The starting design is a 65-residue minibinder that sits along a strand edge of a eukaryotic Roadblock/LAMTOR2 domain-containing protein. All complexes here are modelled, and the binding outcomes drawn from them are predictions, not measurements.

Target: MPADSSFDQLLGRLEGVKTVLVCDPEGAILLCAGDASCEPRLQRLSATYSQTADHTSKLGLGKSRHMTAFCDDCAVVHASCSPIVLSLLVHAGADVAPILDALPELVESLAPLQQAVERLLSQNSRD

Starting design: VEDVEWVVDPEELRYVADFIRNRFRPSSSGGIRRLRIYFESDYVLQIDLGSGEDVRLFREEELRQ

Here is the predicted structure of the unmutated complex.
């Protein structure tokens, strides 16, 4: 039984996505789908994206919405859904534009998970 | 009234680009060649890694043509 059928349905419409990962701020995996062999690399890049987003805040351009890293053999898309990060590994040759266009809907479908993580982090910080 | 050609402080941009290049060097990042960071302001920061190192700032609409 799918945990979030809206998220899964949106992912099913996208072509070229090899691996999907959703992480908390510490890099713990909250959701994963697709080819598990790439999870450690994607997990490390997700944490690096979070640090990058923090540093770019100095530029006066507002918050980072998402980032695409273009590699020889793939592309990696990270989307901010603070405090969690959505990461997508995209096959070489696949068009990232439709994936980027779908990010607002994908992020919105993660709102219940985002809110749950926010609540847990708030409880821990106050303690 | 002069048009302002600078969107960002060049020194802050250099600092951020250097940080990114350090964290995403090809040997440690699995061959990443280019990064595009999309902001709420509809600007996109593009950082090229490797031999053609370059930093560029675009409006998002420029990339969709």
């Amino acid at each position: 039984m799918p945990a979030d059928s809206s998220f899964d349905q949106l992912l099913g419409r996208l072509e070229g996505v090899k691996t999907v990962l959703v992480c908390d701020p510490e890099g713990a995996i909250l959701l994963c789908a697709g080819d598990a062999s790439c999870e450690p690399r994607l997990q490390r890049l997700s944490a690096t994206y979070s640090q990058t987003a923090d540093h770019t805040s100095k530029l006066g351009l507002g918050k980072s919405r998402h980032m695409t890293a273009f590699c020889d053999d793939c592309a990696v898309v990270h989307a901010s859904c603070s405090p969690i990060v959505l990461s997508l590994l995209v096959h070489a040759g696949a068009d990232v534009a439709p994936i980027l266009d779908a990010l607002p809907e994908l992020v919105e479908s993660l709102a219940p998970l985002q809110q749950a993580v926010e609540r847990l982090l708030s409880q821990n910080s106050r303690d | 009234v002069e048009d302002v050609e600078w969107v960002v402080d060049p020194e802050e941009l250099r600092y951020v680009a250097d940080f990114i290049r350090n964290r995403f060097r090809p040997s440690s990042s699995g061959g990443i060649r280019r990064l595009r960071i999309y902001f709420e302001s509809d600007y996109v920061l593009q950082i090229d890694l490797g031999s053609g190192e370059d930093v560029r700032l675009f409006r998002e609409e420029e990339l969709r043509q």

Binder residues 33 to 41, mostly its first strand, pair backbone to backbone with the target between L61 and F70. The binder's helix lies against the target helix running through T48, T52 and L59, with nonpolar side chains gathered between these two contact lines. Each mutant is made from the working design, the best so far.

### Mutant 1

Y15F+F24Y+S41R alters residues that graze target H55 and K58, rest on T48 and M67, and hydrogen-bond to L61, respectively. With these changes, the binder is predicted to grip about the same. Y24 reaches target L45 and R41 bonds to the target's G60 backbone, but the added contacts bring no net advantage.

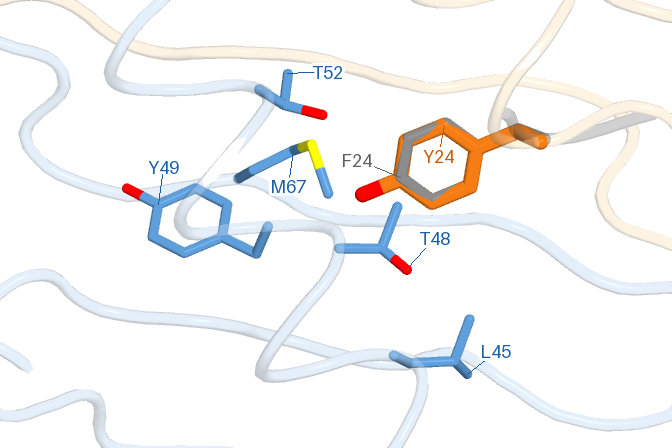
F24Y, old side chain gray and new orange, with target L45, T48, Y49, T52 and M67 in blue. Here and below, any dashes link polar atoms that lie close in one sampled model; the discussion ignores those that don't recur across predictions.

### Mutant 2

In E12I+R33M+E40R, the old residues respectively brush target K58 and L59, form a salt bridge with D72, and lie against K63 and R65. Mutant and working design are expected to bind alike. I12 packs more closely on target K58 and L59, perhaps offsetting the lost bridge, and the backbone pairing survives.

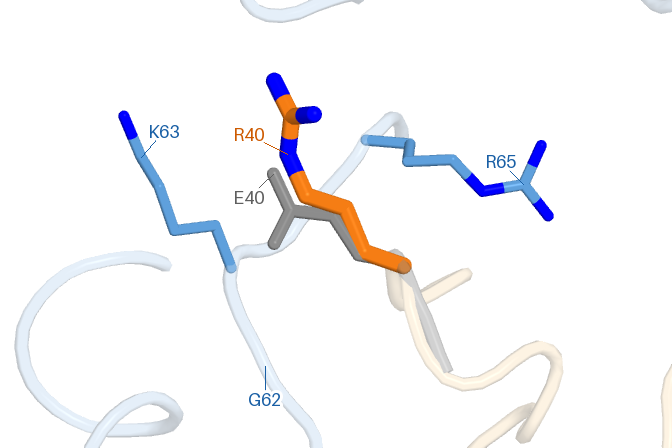
E40R beside target G62, K63 and R65.

### Mutant 3

I32V+L35Q+L45D replaces nonpolar residues: I32 touches target A69 and C71, L35 covers target M67 and A69, and binder L45 skims target L59. Relative to the working design, predicted binding is far worse. No reliable pose emerges. Putting polar groups at sheltered positions may disrupt the interface or the binder's own fold.

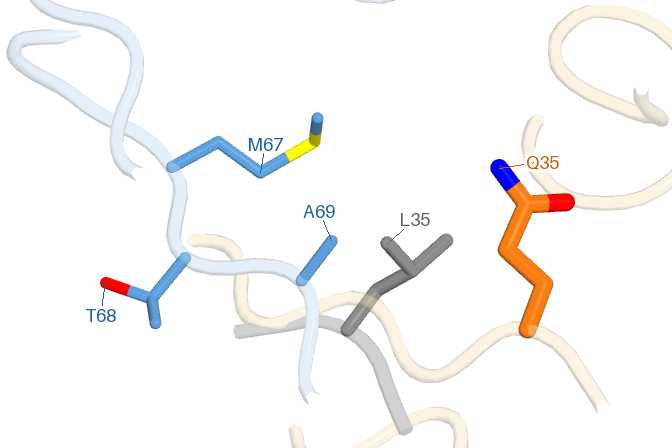
L35Q laid onto the working design's pose, near target M67, T68 and A69.

### Mutant 4

Y15F+S41N+E60N changes the peripheral Y15, the serine bonded to target L61, and the glutamate paired with target R65. Modelled engagement fades. The salt bridge disappears, along with backbone bonds from position 41 to target L61 and from F39 to target R65, suggesting that this end of the pairing loosens.

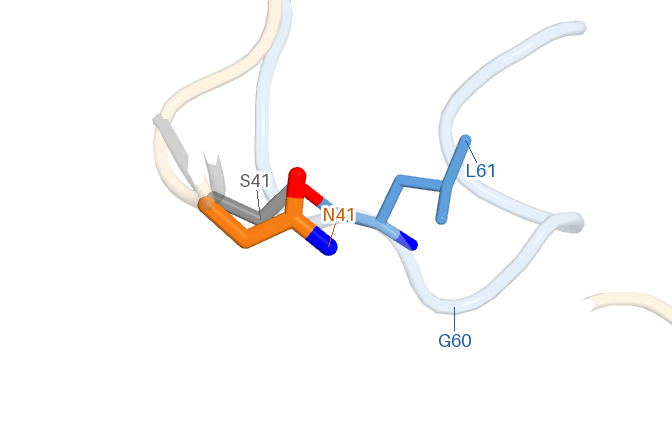
S41N beside target G60 and L61.

### Mutant 5

F24W+G31S+I37L changes two residues resting on target M67, with F24 also on T48, and a glycine just reaching target F70 to D72. The predicted outcome is a gain in binding, and this becomes the working design.

W24 adds target L45 and Y49 and hydrogen-bonds to target T52. S31 extends the backbone pairing to target D72, while L37 adds target T56 and S64. An indole offers a broad face and an NH donor, which plausibly suits this partly polar patch, though no single change can be credited.

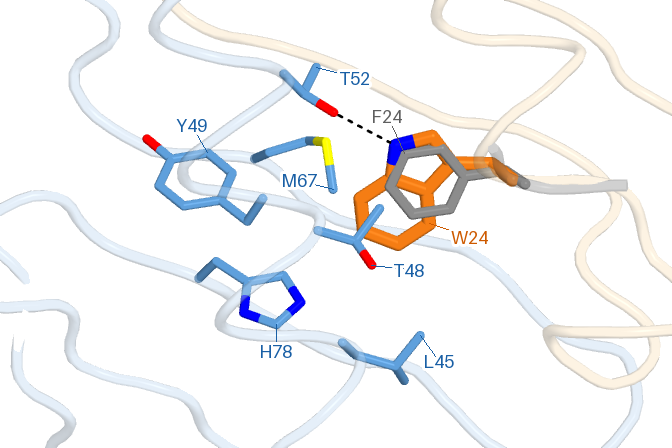
F24W among target L45, T48, Y49, T52, M67 and H78.

### Mutant 6

R34Y+R36N+E40D replaces two arginines lying on target F70 and shortens the glutamate against target K63 and R65. With these changes, the binder is predicted to grip worse. The backbone pairing holds and Y34 still meets target F70, but N36 does not. Asparagine may be too short to cover that ring.

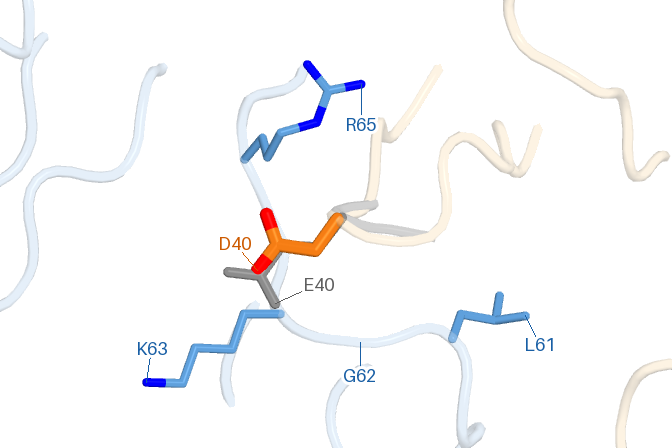
E40D beside target L61, G62, K63 and R65.

### Mutant 7

In F19W+R23Q+R36H, F19 starts against target Q51 and H55, R23 bonded to Q51, and R36 on target F70. Mutant and working design are computed to bind about equally. W19 adds target T52 while Q23 loses the hydrogen bond. H36 stays on F70, where its flat ring seems an adequate substitute for arginine.

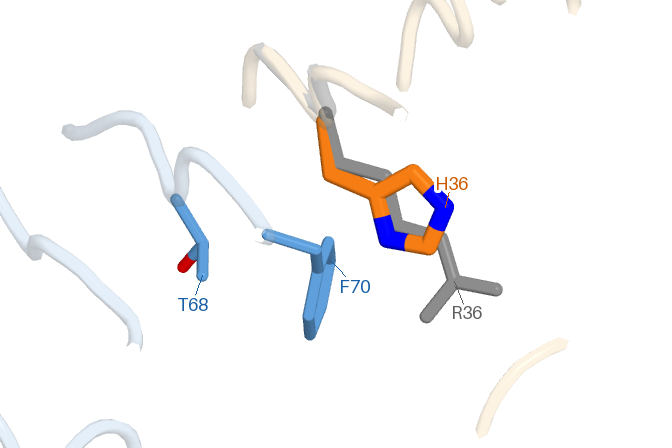
R36H beside target T68 and F70.

### Mutant 8

S31N+F39L+E40Q alters the serine on target D72, the ring among target T56, L61 and S64, and the glutamate along target K63 and R65. Relative to the working design, predicted binding is about the same. L39 gives up target T56 and Q40 adds target G62. All three keep their backbone bonds, which may matter more here.

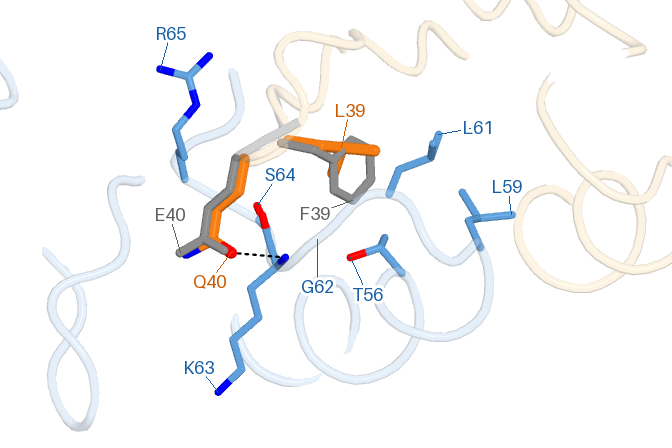
F39L+E40Q near target T56, L61, G62, K63, S64 and R65.

### Mutant 9

E12K+F19W+R36H reverses a charge at the fringe of target K58 and L59, and again changes the residues on target H55 and F70. Modelled engagement remains steady. K12 stays marginal, so its charge probably matters little, and W19 and H36 sit as in mutant 7.

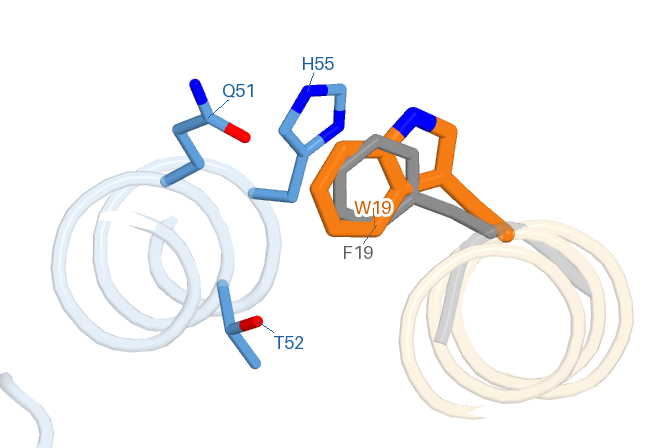
F19W against target Q51, T52 and H55.

### Mutant 10

L13R+F19I+L37K replaces residues resting, in turn, on target L59, on Q51 and H55, and on T56, S64 and M67. The predicted outcome is a large loss of binding. The mutant has no dependable pose, possibly because two charged side chains would have to shed water to take the leucines' places.

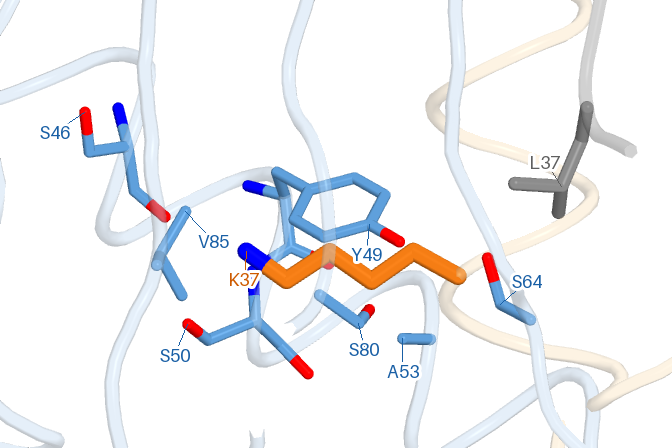
L37K laid onto the working design's pose, near target Y49, A53, S64 and V85.

### Mutant 11

Y15A+F19W+R36H removes the ring grazing target H55 and K58, alongside the familiar pair facing target H55 and F70. With these changes, the binder is expected to grip about the same. A15 makes no lasting contact, which suggests the tyrosine contributes little.

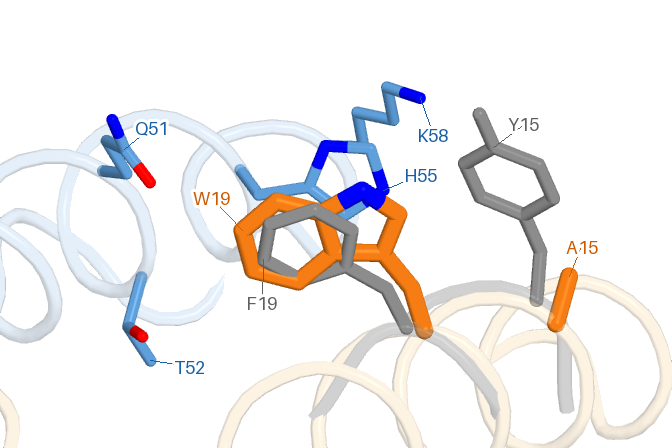
F19W+Y15A near target Q51, T52, H55 and K58.

### Mutant 12

In V8I+R23T+L57I, V8 starts on target L59 and L61, R23 bonds to target Q51, and L57 brushes L61. Mutant and working design are predicted to bind alike. I8 keeps only target L61, T23 loses the bond and I57 has no steady contact, so the lost interactions appear dispensable.

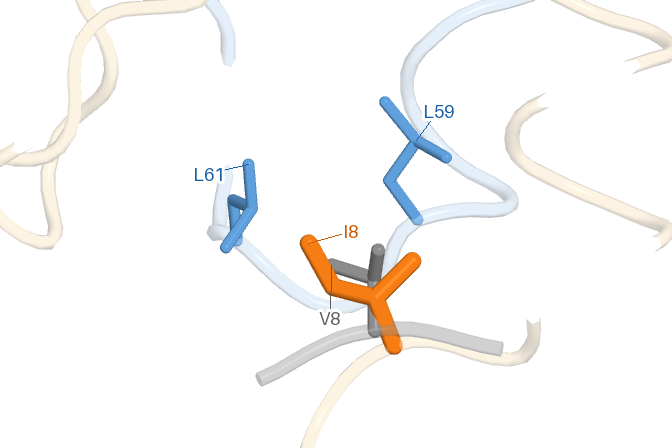
V8I beside target L59 and L61.

### Mutant 13

S31I+L37F+L57S changes the serine on target D72, the leucine on target T56, S64 and M67, and the leucine near target L61. Relative to the working design, predicted binding is worse. F37 keeps target M67 but trades the others for Y49 and T52, and S57 leaves the interface. The rigid ring may fit poorly, or serine may weaken the binder's core.

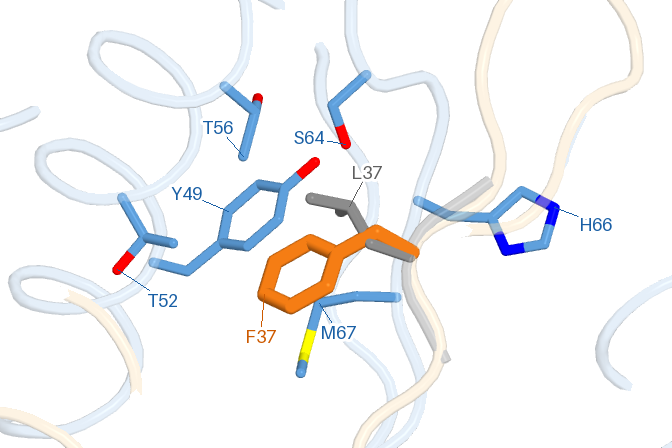
L37F among target Y49, T52, T56, S64 and M67.

### Mutant 14

L35K+S41D+E60A alters the leucine over target M67 and A69, the serine bonded to target L61, and a salt bridge to target R65. Modelled engagement fades sharply. K35 loses target M67, D41 drops a hydrogen bond and the bridge goes. Binder W24 also loses target Y49, T52 and M67, suggesting that the lysine unsettles the whole nonpolar cluster.

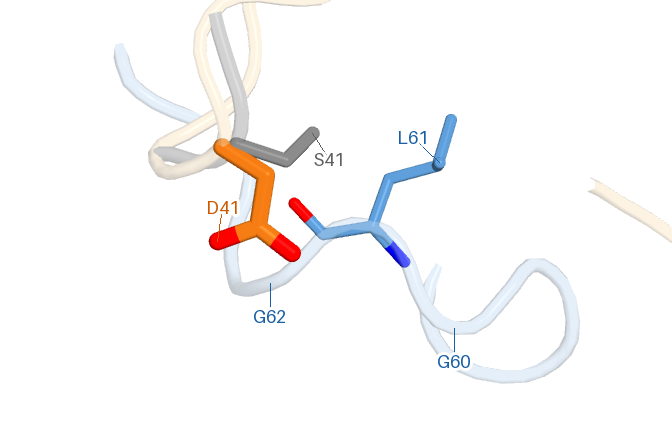
S41D beside target G60, L61 and G62.

### Mutant 15

In R23N+D42I+R64K, R23 initially bonds to target Q51, D42 pairs with target R65, and R64 has no steady partner. The predicted outcome is a loss of binding. Both interactions vanish, as does a bond from E40 to the target's K63 backbone. Since other replacements of R23 are tolerated, losing D42 is the likelier cause.

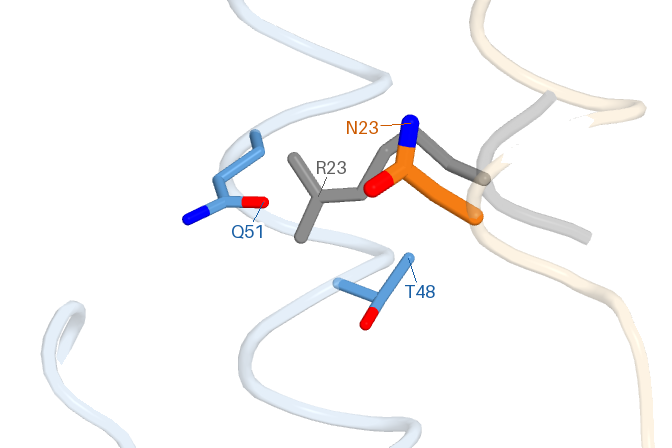
R23N near target T48 and Q51.

### Mutant 16

P26A+I32V+R36H changes a helix proline with no steady target contact, the isoleucine on target C71 and the arginine on target F70. With these changes, the binder is predicted to grip better, and it becomes the working design.

V32 shifts to target A69 and H36 stays on F70. A26 makes no steady contact, but its neighbour S27 now hydrogen-bonds to target R44 and T48. Removing proline may let the helix end settle closer, although that change is never tested alone.

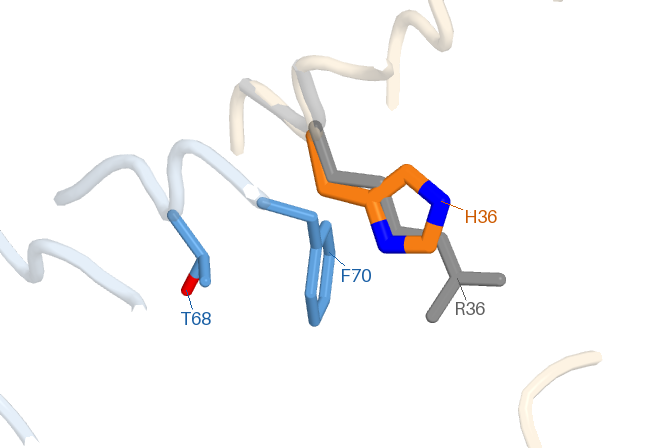
R36H with target T68 and F70.

### Mutant 17

L13F+V16T+L57F replaces residues lying, in turn, on target L59, on T56, K58 and L59, and on L61. Against the working design, the mutant is computed to bind more weakly. F13 only skims target L59, T16 loses K58, and binder V8 leaves target L61. Bulky rings and a hydroxyl probably disturb this close aliphatic packing.

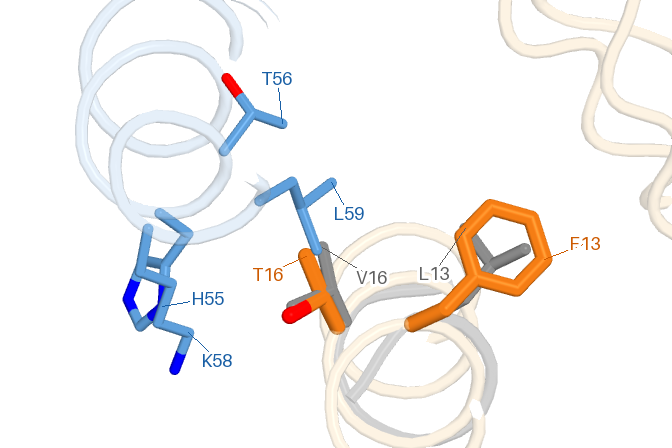
V16T+L13F near target H55, T56, K58 and L59.

### Mutant 18

L37F+F39W+E40Q alters the leucine now on target T52 and M67, the ring on target T56, L61 and S64, and the glutamate along target K63 and R65. Relative to the working design, predicted binding is worse. F37 adds target Y49 and W39 bonds to target T56, yet target R65 loses both its packing with position 40 and its bridge to binder D42. Two enlarged side chains may crowd the strand.

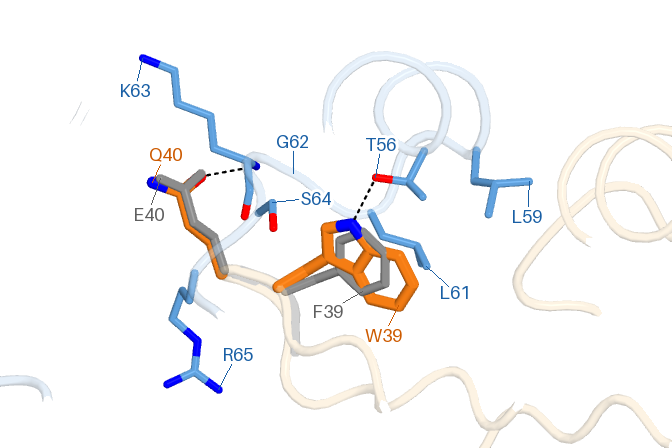
F39W+E40Q near target T56, L61, K63, S64 and R65.

### What the target wants

The best design overall is mutant 16, which carries F24W+P26A+G31S+I32V+R36H+I37L and is predicted to bind better than the start, with a confidently modelled interface.

Final design: VEDVEWVVDPEELRYVADFIRNRWRASSSGSVRRLHLYFESDYVLQIDLGSGEDVRLFREEELRQ

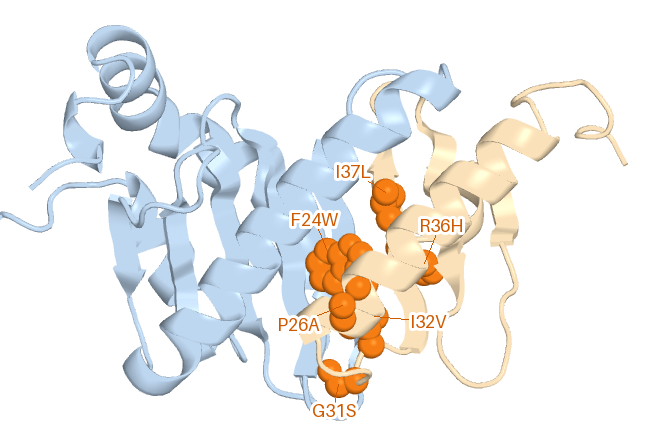
The final complex, target pale blue and binder pale orange, with side chains that differ from the start as orange spheres.

The predictions favor backbone pairing from binder position 31 to 41, backed by nonpolar packing around target M67: leucines at 35 and 37, and tryptophan at 24, which also bonds to target T52. They favor aliphatic residues at 13 and 16 against target L59, histidine or arginine at 36 over target F70, serine at 41, and acids at 42 and 60 facing target R65. Serine at 31, alanine at 26 and valine at 32 accompany the predicted gains.

Binder positions 12, 15, 19 and 23 appear more forgiving. The models most disfavor mutants that put polar or charged groups in place of the leucines at binder positions 13, 35, 37 and 45, and also disfavor those with phenylalanine at 37 or without an acid at 42 or 60. Because changes always come in threes, each preference remains an inference.